# Mutating a nanobody against a bacterial ribosome-associated protein

Our target is a bacterial ribosome-associated protein, or possibly one domain of it.

Target sequence: MSEAEERPNEGETIQLDKFLKLADLAESGGAAKHLVRSGAIRVNGEVETRRGRKLKHGDVVNVNGEDFVIETTPDTGEADEEAPES

Starting nanobody, numbered sequentially rather than by an antibody scheme: QVQLQESGGGLVQAGGSLRLSCAASGRTSSLKTYGWFRQAPGKEREFVTAITRRSGYANYADSVKGRFTISRDNAKNTAYLQMNSLKPEDTAVYYCAGSDRGLGTTEERYDYWGQGTQVTVSS

The predicted pose of the binder on its target:
Amino acid sequence: MSEAEERPNEGETIQLDKFLKLADLAESGGAAKHLVRSGAIRVNGEVETRRGRKLKHGDVVNVNGEDFVIETTPDTGEADEEAPES
Amino acid sequence: QVQLQESGGGLVQAGGSLRLSCAASGRTSSLKTYGWFRQAPGKEREFVTAITRRSGYANYADSVKGRFTISRDNAKNTAYLQMNSLKPEDTAVYYCAGSDRGLGTTEERYDYWGQGTQVTVSS
């Protein structure tokens, strides 16, 4: 049984491109990168073109005219997969 | 087509808890997102929460954060809404919704809808 240690970045940040993929708003890392670089994404009202932008709890991301308030510690009751280094 | 069937609604005391289920059937292989909306008497239907089937990423309306938790069981094609610390203002018909697209927070993002289940929170 694996130990449940606090994950790095829990309650801190999630990268913009990772958010887009997790929310199924982009089908791949390449699609997410393209979407961000196109200028279609706003963070807290400002256009963001860097896919590695770190999002904090409470940030507002606008995608295709919809606002999403970012939560970095969702309580799903399901263990997250390890952040992949591989 | 996808059919959605809610269950678990009922009467509960303020401060209490209730768990809703939404079972999906039919052509579910393309289904990407479950959502919950609610409609109180005399009000527009409003977004409550949604979860993606693949990753389990969830988004919540401000009014329910910290009290409601959405989850899903992909083997059962079912989504759940755990509602804790219920208040009389949570009284509404709760609708399960589904989409073949990613996470969305508006009604127009969802193509499949259940019939609704009544939740009544007494003071």
């Amino acid at each position: 049984m694996s130990e449940a240690e606090e994950r790095p970045n829990e309650g801190e940040t999630i990268q913009l491109d990772k958010f887009l993929k997790l929310a199924d708003l982009a089908e791949s890392g390449g699609a997410a990168k393209h979407l961000v670089r196109s200028g279609a994404i706003r963070v807290n009202g400002e256009v963001e073109t860097r896919r590695g932008r770190k999002l904090k709890h409470g940030d507002v991301v606008n995608v295709n005219g919809e606002d999403f308030v970012i939560e970095t510690t969702p309580d799903t009751g399901e263990a997250d997969e390890e952040a992949p280094e591989s | 087509q996808v059919q959605l069937q809610e269950s678990g609604g009922g009467l509960v005391q303020a401060g209490g808890s209730l768990r809703l289920s939404c079972a999906a059937s039919g052509r579910t292989s393309s289904l990407k997102t479950y959502g919950w909306f609610r409609q109180a008497p005399g009000k527009e239907r409003e977004f409550v929460t949604a979860i993606t089937r693949r990753s389990g990423y969830a988004n919540y309306a401000d009014s329910v954060k910290g009290r409601f938790t959405i989850s899903r069981d992909n083997a059962k094609n079912t989504a759940y809404l755990q509602m804790n610390s219920l208040k009389p203002e949570d009284t509404a018909v709760y609708y399960c919704a589904g989409s073949d697209r990613g996470l969305g927070t508006t009604e127009e993002r969802y193509d499949y809808w259940g019939q609704g289940t009544q939740v009544t929170v007494s003071s």

Every structure and outcome we discuss is computed, with no measurement behind it.

## Trial 1: Ala58 to Pro, Gly104 to Ser

In the binder, CDR2's Ala58 has no steady target contact, and CDR3's Gly104 just grazes target Glu66. Adding Pro58 and Ser104 should make binding tighter.

Ser104 hydrogen-bonds to Glu66, Pro58 finds no partner, and binder Asn59 loses its bond to the backbone of target Val69. The serine's bond may help, as may proline's stiffness. This variant becomes our template, the best design so far.

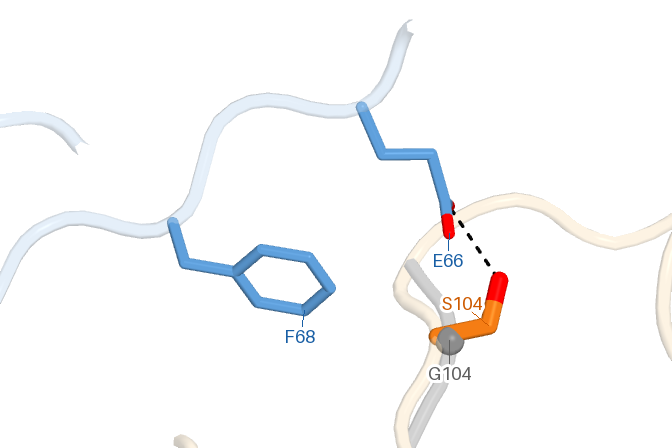
Gly104 to Ser near target Glu66 and Phe68, with the old residue gray, the new orange and the target blue. Throughout, dashed lines are the polar contacts of just the one model drawn; a bond that most other predictions lack is treated as absent in the text.

## Trial 2: Thr52 to Val, Asn59 to Ile

In CDR2, Thr52 hydrogen-bonds to target Leu22's backbone and rests on Ala23, while Asn59 brushes target Val69. Of the two, template and variant, the better predicted binder is the variant.

The pose shifts, with Val52 against target Ala23 and Asp24, and Ile59 against target Phe68. Covering that aromatic ring with a hydrophobic side chain plausibly helps. We carry both mutations forward.

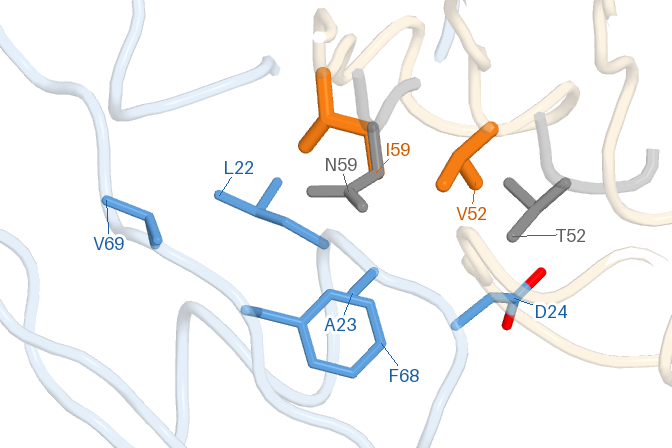
Thr52 to Val and Asn59 to Ile, with target Leu22, Ala23, Asp24 and Phe68.

## Trial 3: Ile59 to Asn, Leu103 to Ala

Binder Ile59 and Leu103 both lean on target Phe68. Leu103, in CDR3, also holds target Ala23 through packing and a backbone hydrogen bond. The expected effect on affinity is strongly detrimental.

Ala103 keeps the Ala23 contacts but no longer reaches Phe68, which Asn59 only skims. Uncovering that ring is the likely cost.

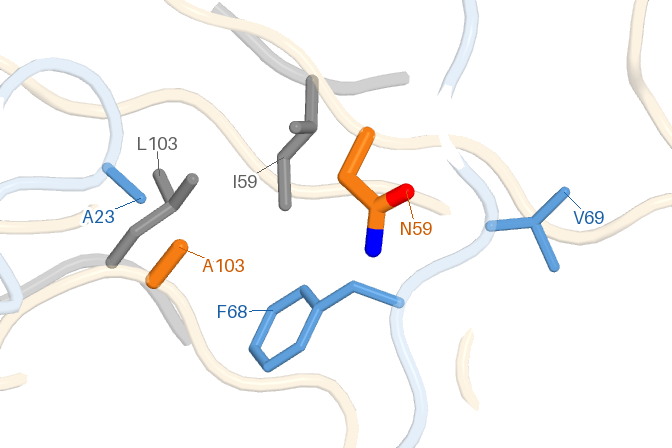
Ile59 to Asn and Leu103 to Ala, with target Ala23, Phe68 and Val69.

## Trial 4: Ser55 to Asn, Gly102 to Tyr

CDR2's Ser55 sits against target Leu22 and bonds to its backbone; CDR3's Gly102 lightly touches target Ala23, Asp24 and Leu25. With these mutations, predicted affinity falls sharply.

No reliable pose emerges, so contacts cannot tell us why. Perhaps tyrosine has no room where glycine sits.

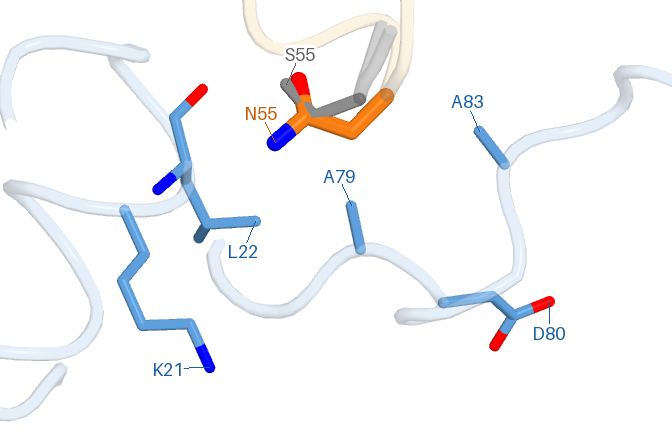
Ser55 to Asn, laid onto the template's pose, near target Lys21 and Leu22.

## Trial 5: Lys32 to Ile, Ile59 to Asn

CDR1's Lys32 lies against target Asp24 and forms a salt bridge with Glu27, while binder Ile59 covers target Phe68. Next to the template, this variant is predicted to bind far worse.

In a shifted pose, Ile32 still meets Asp24 and Asn59 still meets Phe68. But the salt bridge is gone and the ring has a more polar neighbor; either could matter.

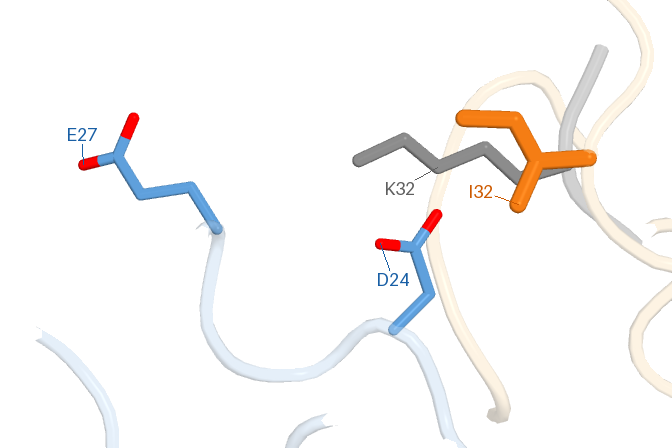
Lys32 to Ile, with target Asp24 and Glu27.

## Trial 6: Val52 to Ile, Leu103 to Arg

Binder Val52 contacts target Ala23 and Asp24, and binder Leu103 spans Ala23 and Phe68. According to the prediction, the variant binds much worse than the template.

Its placement is uncertain. We can suspect that a long, charged arginine suits this hydrophobic patch poorly, though the larger isoleucine may also crowd it.

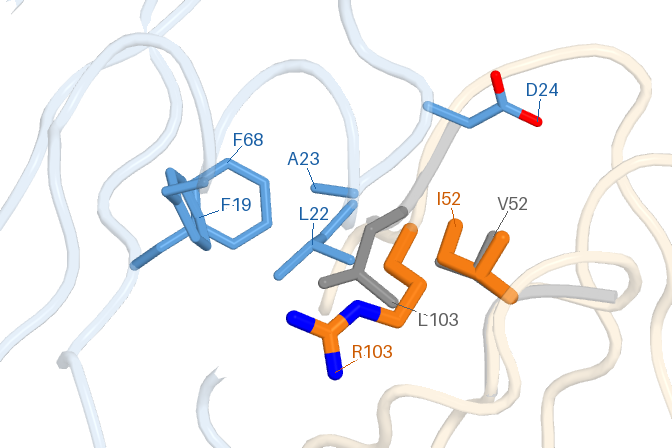
Val52 to Ile and Leu103 to Arg, laid onto the template's pose, near target Ala23, Asp24 and Phe68.

## Trial 7: Leu103 to Tyr, Ser104 to Leu

These are CDR3 neighbors, the leucine on target Ala23 and Phe68, the serine bonded to target Glu66. Adding both mutations should make binding much weaker.

We get no dependable structure. Leucine cannot replace serine's side-chain hydrogen bond, and tyrosine may be too bulky.

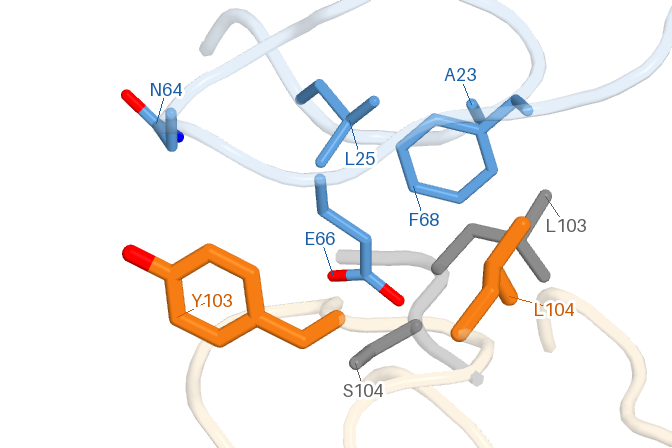
Leu103 to Tyr and Ser104 to Leu, laid onto the template's pose, near target Ala23, Glu66 and Phe68.

## Trial 8: Gly102 to Asn, Leu103 to Thr

Binder Gly102 skims the target around Asp24, while Leu103 beside it engages target Ala23 and Phe68. Of the two designs, the better predicted binder is the template, by far.

The variant has no convincing pose. Threonine may be too short and polar, and the loop may need glycine's flexibility.

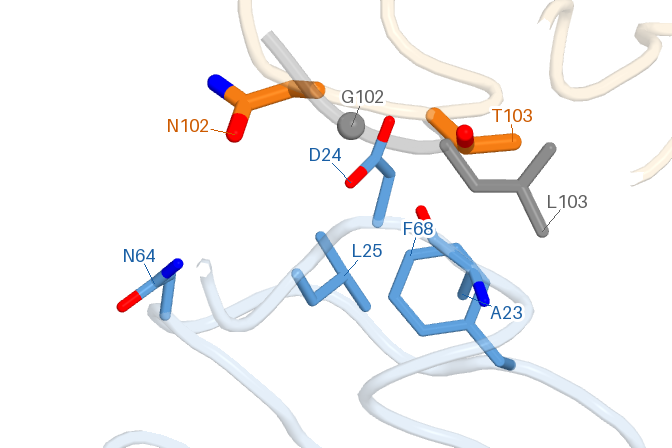
Gly102 to Asn and Leu103 to Thr, laid onto the template's pose, near target Ala23, Asp24 and Phe68.

## Trial 9: Tyr57 to Asn, Thr106 to Asn

CDR2's Tyr57 lies on Phe19 and Leu22 of a target helix, and CDR3's Thr106 hydrogen-bonds to target Glu66. The computed effect on affinity is severely detrimental.

Losing aromatic packing against the helix is a plausible cause, but there is no trustworthy pose to check.

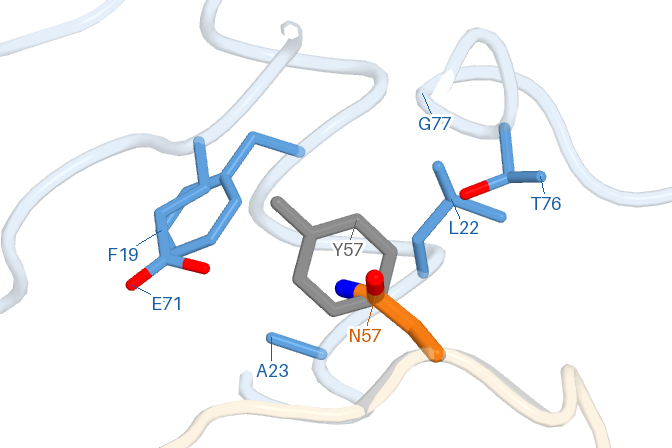
Tyr57 to Asn, laid onto the template's pose, near target Phe19 and Leu22.

## Trial 10: Leu103 to Pro, Thr106 to Asn

Binder Leu103 pairs backbones with target Ala23, while Thr106 holds target Glu66 through backbone and side chain. With this pair, modelled affinity drops steeply.

The binding geometry is unresolved. Proline lacks a backbone amide hydrogen and restricts the loop, so it could disrupt the pairing with Ala23.

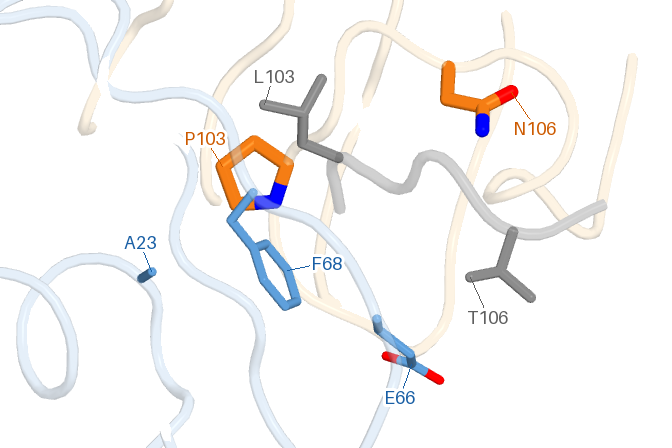
Leu103 to Pro and Thr106 to Asn, with target Ala23, Glu66 and Phe68.

## Trial 11: Ser55 to Gly, Arg109 to Lys

Binder Ser55 bonds to target Leu22. CDR3's Arg109 forms a salt bridge with target Glu66 and bonds to target Asn64's backbone. Next to the template, the variant should bind far worse.

The pose moves, Gly55 has no lasting contact, and Lys109 hardly reaches Glu66. Keeping the charge does not keep the bridge, and losses at either position could explain the result.

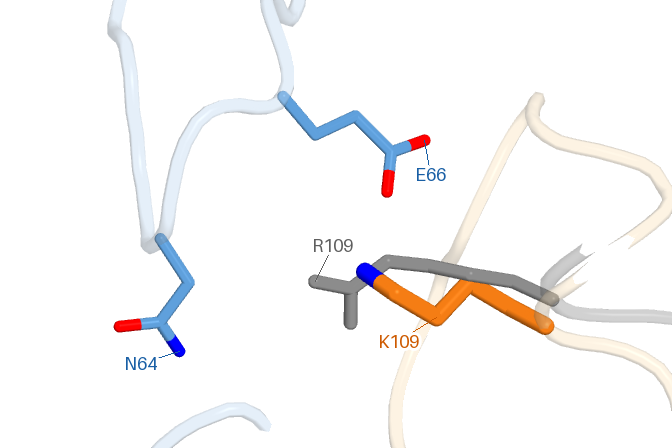
Arg109 to Lys, with target Asn64 and Glu66.

## Trial 12: Gly102 to Pro, Leu103 to Phe

We return to the binder glycine that grazes target Ala23 through Leu25, and the leucine on Ala23 and Phe68. According to the prediction, the variant binds far worse than the template.

No pose is credible. Phenylalanine is still hydrophobic, so its shape may be the problem, or proline may distort the loop.

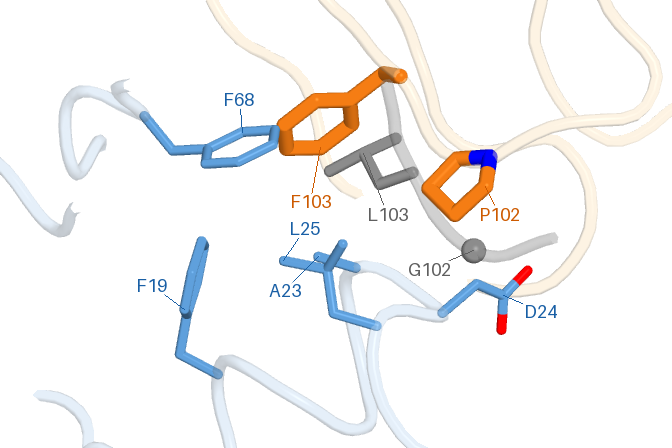
Gly102 to Pro and Leu103 to Phe, with target Ala23, Asp24, Leu25 and Phe68.

## Trial 13: Thr105 to His, Thr106 to Asn

Both CDR3 threonines hydrogen-bond to target Glu66 through backbone and side chain. Adding these mutations should make binding tighter.

His105 keeps those bonds, packs against Glu66 and also bonds to the backbone of target Asp67. Asn106 only brushes Glu66, and as the pose shifts, binder Arg109 loses its salt bridge and Arg54 its bond to target Lys21. Histidine's longer reach along the target strand may outweigh these losses. Both mutations join the template.

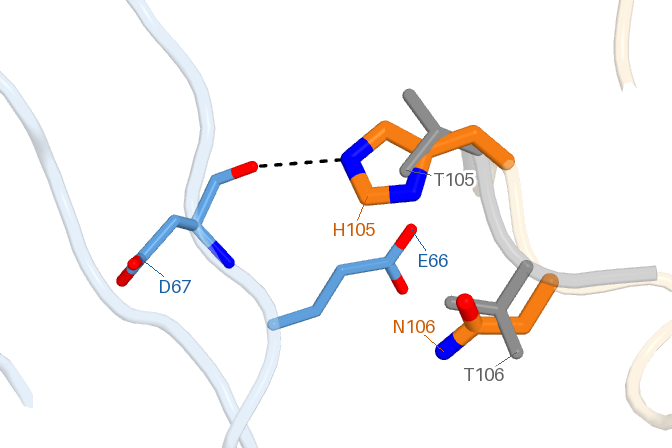
Thr105 to His and Thr106 to Asn, with target Glu66 and Asp67.

## Trial 14: Lys32 to Gly, Ser104 to Phe

Binder Lys32 engages target Asp24 and Glu27, and binder Ser104 bonds to target Glu66. With these mutations, expected affinity falls a long way.

Phe104 settles against target Leu25 and Glu66, and CDR3 gains contacts with Asp24. That apparently cannot repay losing the Glu27 bridge, side-chain bonds to Glu66, and binder Leu103's packing on target Phe68.

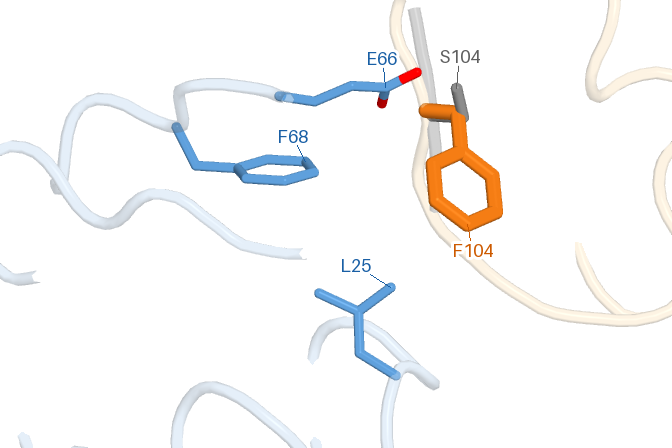
Ser104 to Phe, with target Leu25, Glu66 and Phe68.

## Trial 15: Leu103 to Ile, Ser104 to Tyr

Again, binder Leu103 touches target Ala23 and Phe68, with Ser104 bonded to target Glu66. Between template and variant, the prediction strongly favors the template.

Ile103 keeps Ala23 but loses Phe68. Tyr104 lies against target Leu25, Glu66 and Phe68 without serine's hydrogen bond. Aromatic bulk seems a poor substitute for the original arrangement.

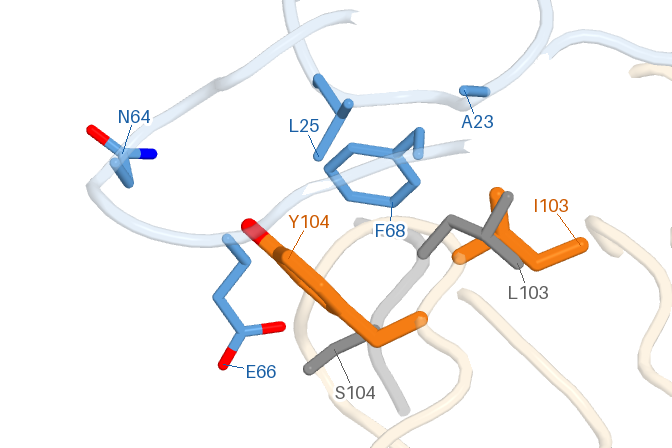
Leu103 to Ile and Ser104 to Tyr, with target Ala23, Leu25, Glu66 and Phe68.

## Trial 16: Arg54 to Tyr, Gly102 to Ile

CDR2's Arg54 forms a salt bridge with target Asp24, which binder Gly102 also skims. The predicted effect on affinity is heavily detrimental.

Without a reliable pose, we can only infer that removing the charge, adding bulk at the glycine, or both, does the damage.

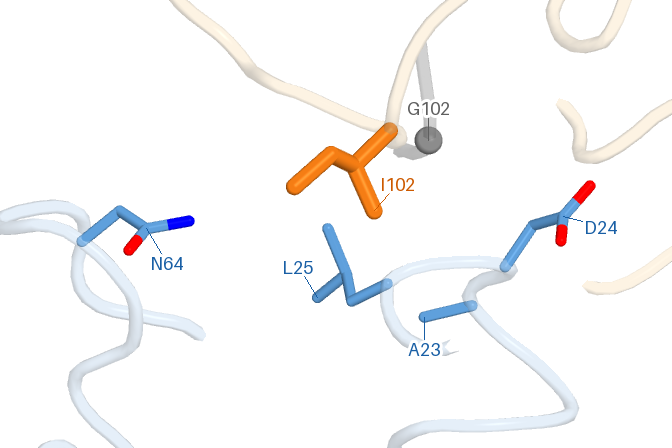
Gly102 to Ile, laid onto the template's pose, near target Ala23, Asp24 and Leu25.

## Trial 17: Lys32 to His, Asn106 to His

Binder Lys32 pairs with target Glu27, while Asn106 makes only glancing contact with target Glu66. With both histidines, computed affinity falls sharply.

We cannot place this variant with confidence. Histidine is shorter than lysine and mostly neutral, so it probably sacrifices the salt bridge, though His106 may contribute too.

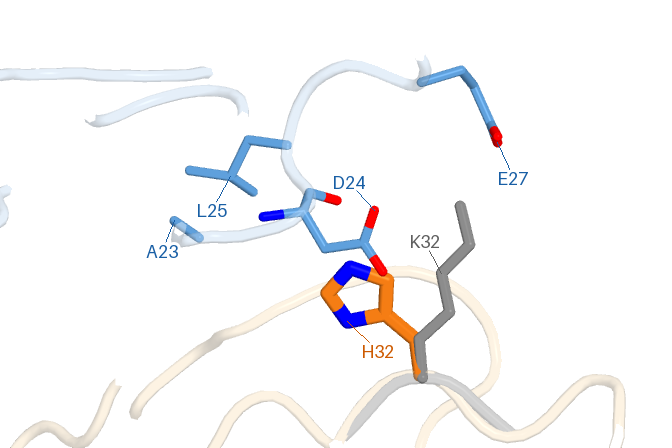
Lys32 to His, laid onto the template's pose, near target Asp24 and Glu27.

## Trial 18: Val52 to Thr, Asn106 to Thr

Both mutations restore starting residues. Binder Val52 rests on target Ala23 and Asp24, and Asn106 grazes target Glu66. Next to the template, the variant is predicted to bind about equally well.

Thr52 bonds to target Leu22's backbone again, and Thr106 and Arg109 regain Glu66, while packing on Asp24 is lost. Extra polar contacts bring no clear gain, so the template stays. This hints that Ile59 and His105 drive their earlier improvements, although the two reversals could cancel.

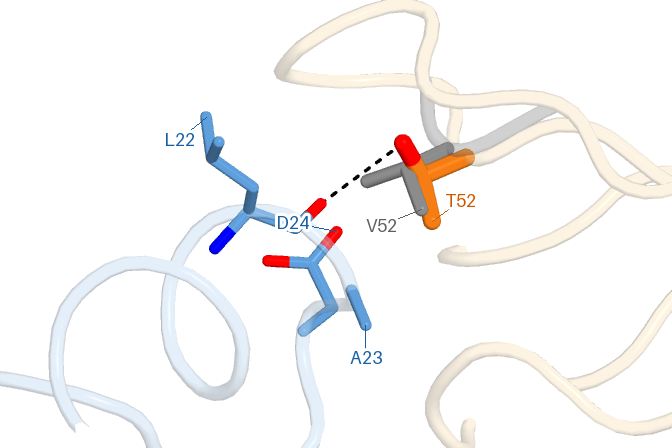
Val52 to Thr, with target Leu22, Ala23 and Asp24.

## What this target wants from a binder

Our best design comes from trial 13, carrying Val52, Pro58, Ile59, Ser104, His105 and Asn106. It is predicted to bind far better than the start, with moderate confidence in its interface.

Final sequence: QVQLQESGGGLVQAGGSLRLSCAASGRTSSLKTYGWFRQAPGKEREFVTAIVRRSGYPIYADSVKGRFTISRDNAKNTAYLQMNSLKPEDTAVYYCAGSDRGLSHNEERYDYWGQGTQVTVSS

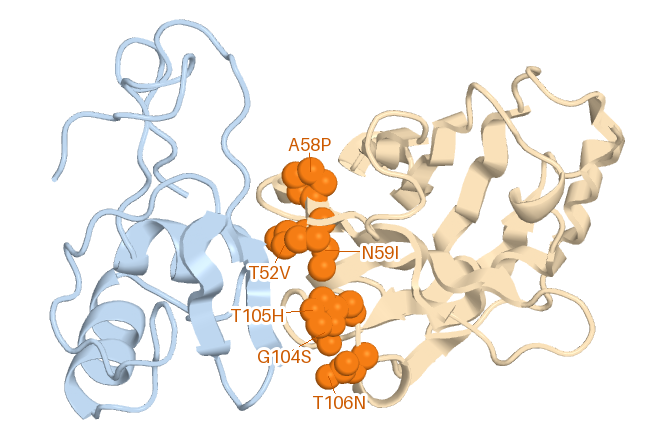
The final complex, target pale blue and binder pale orange, with side chains that differ from the start as orange spheres.

The predictions favor a hydrophobic center: binder Tyr57 on target Phe19 and Leu22, Ile59 on target Phe68, and Leu103 across target Ala23 and Phe68. Around it, they favor positive charges, with binder Lys32, Arg54 and framework Lys65 facing target Glu27, Asp24 and Glu71, respectively. Polar side chains complete the interface, with binder Ser55 bonding to target Leu22, Ser104 to target Glu66, and His105 to Glu66 and Asp67. Binder positions 52 and 106 look more forgiving.

They disfavor replacing binder Leu103, enlarging Gly102, putting bulky residues at 104, or removing the charge at 32. Every variant that changes Ser55 or Tyr57 also fares poorly. Because the mutations come in pairs, each of these single-position preferences remains an inference.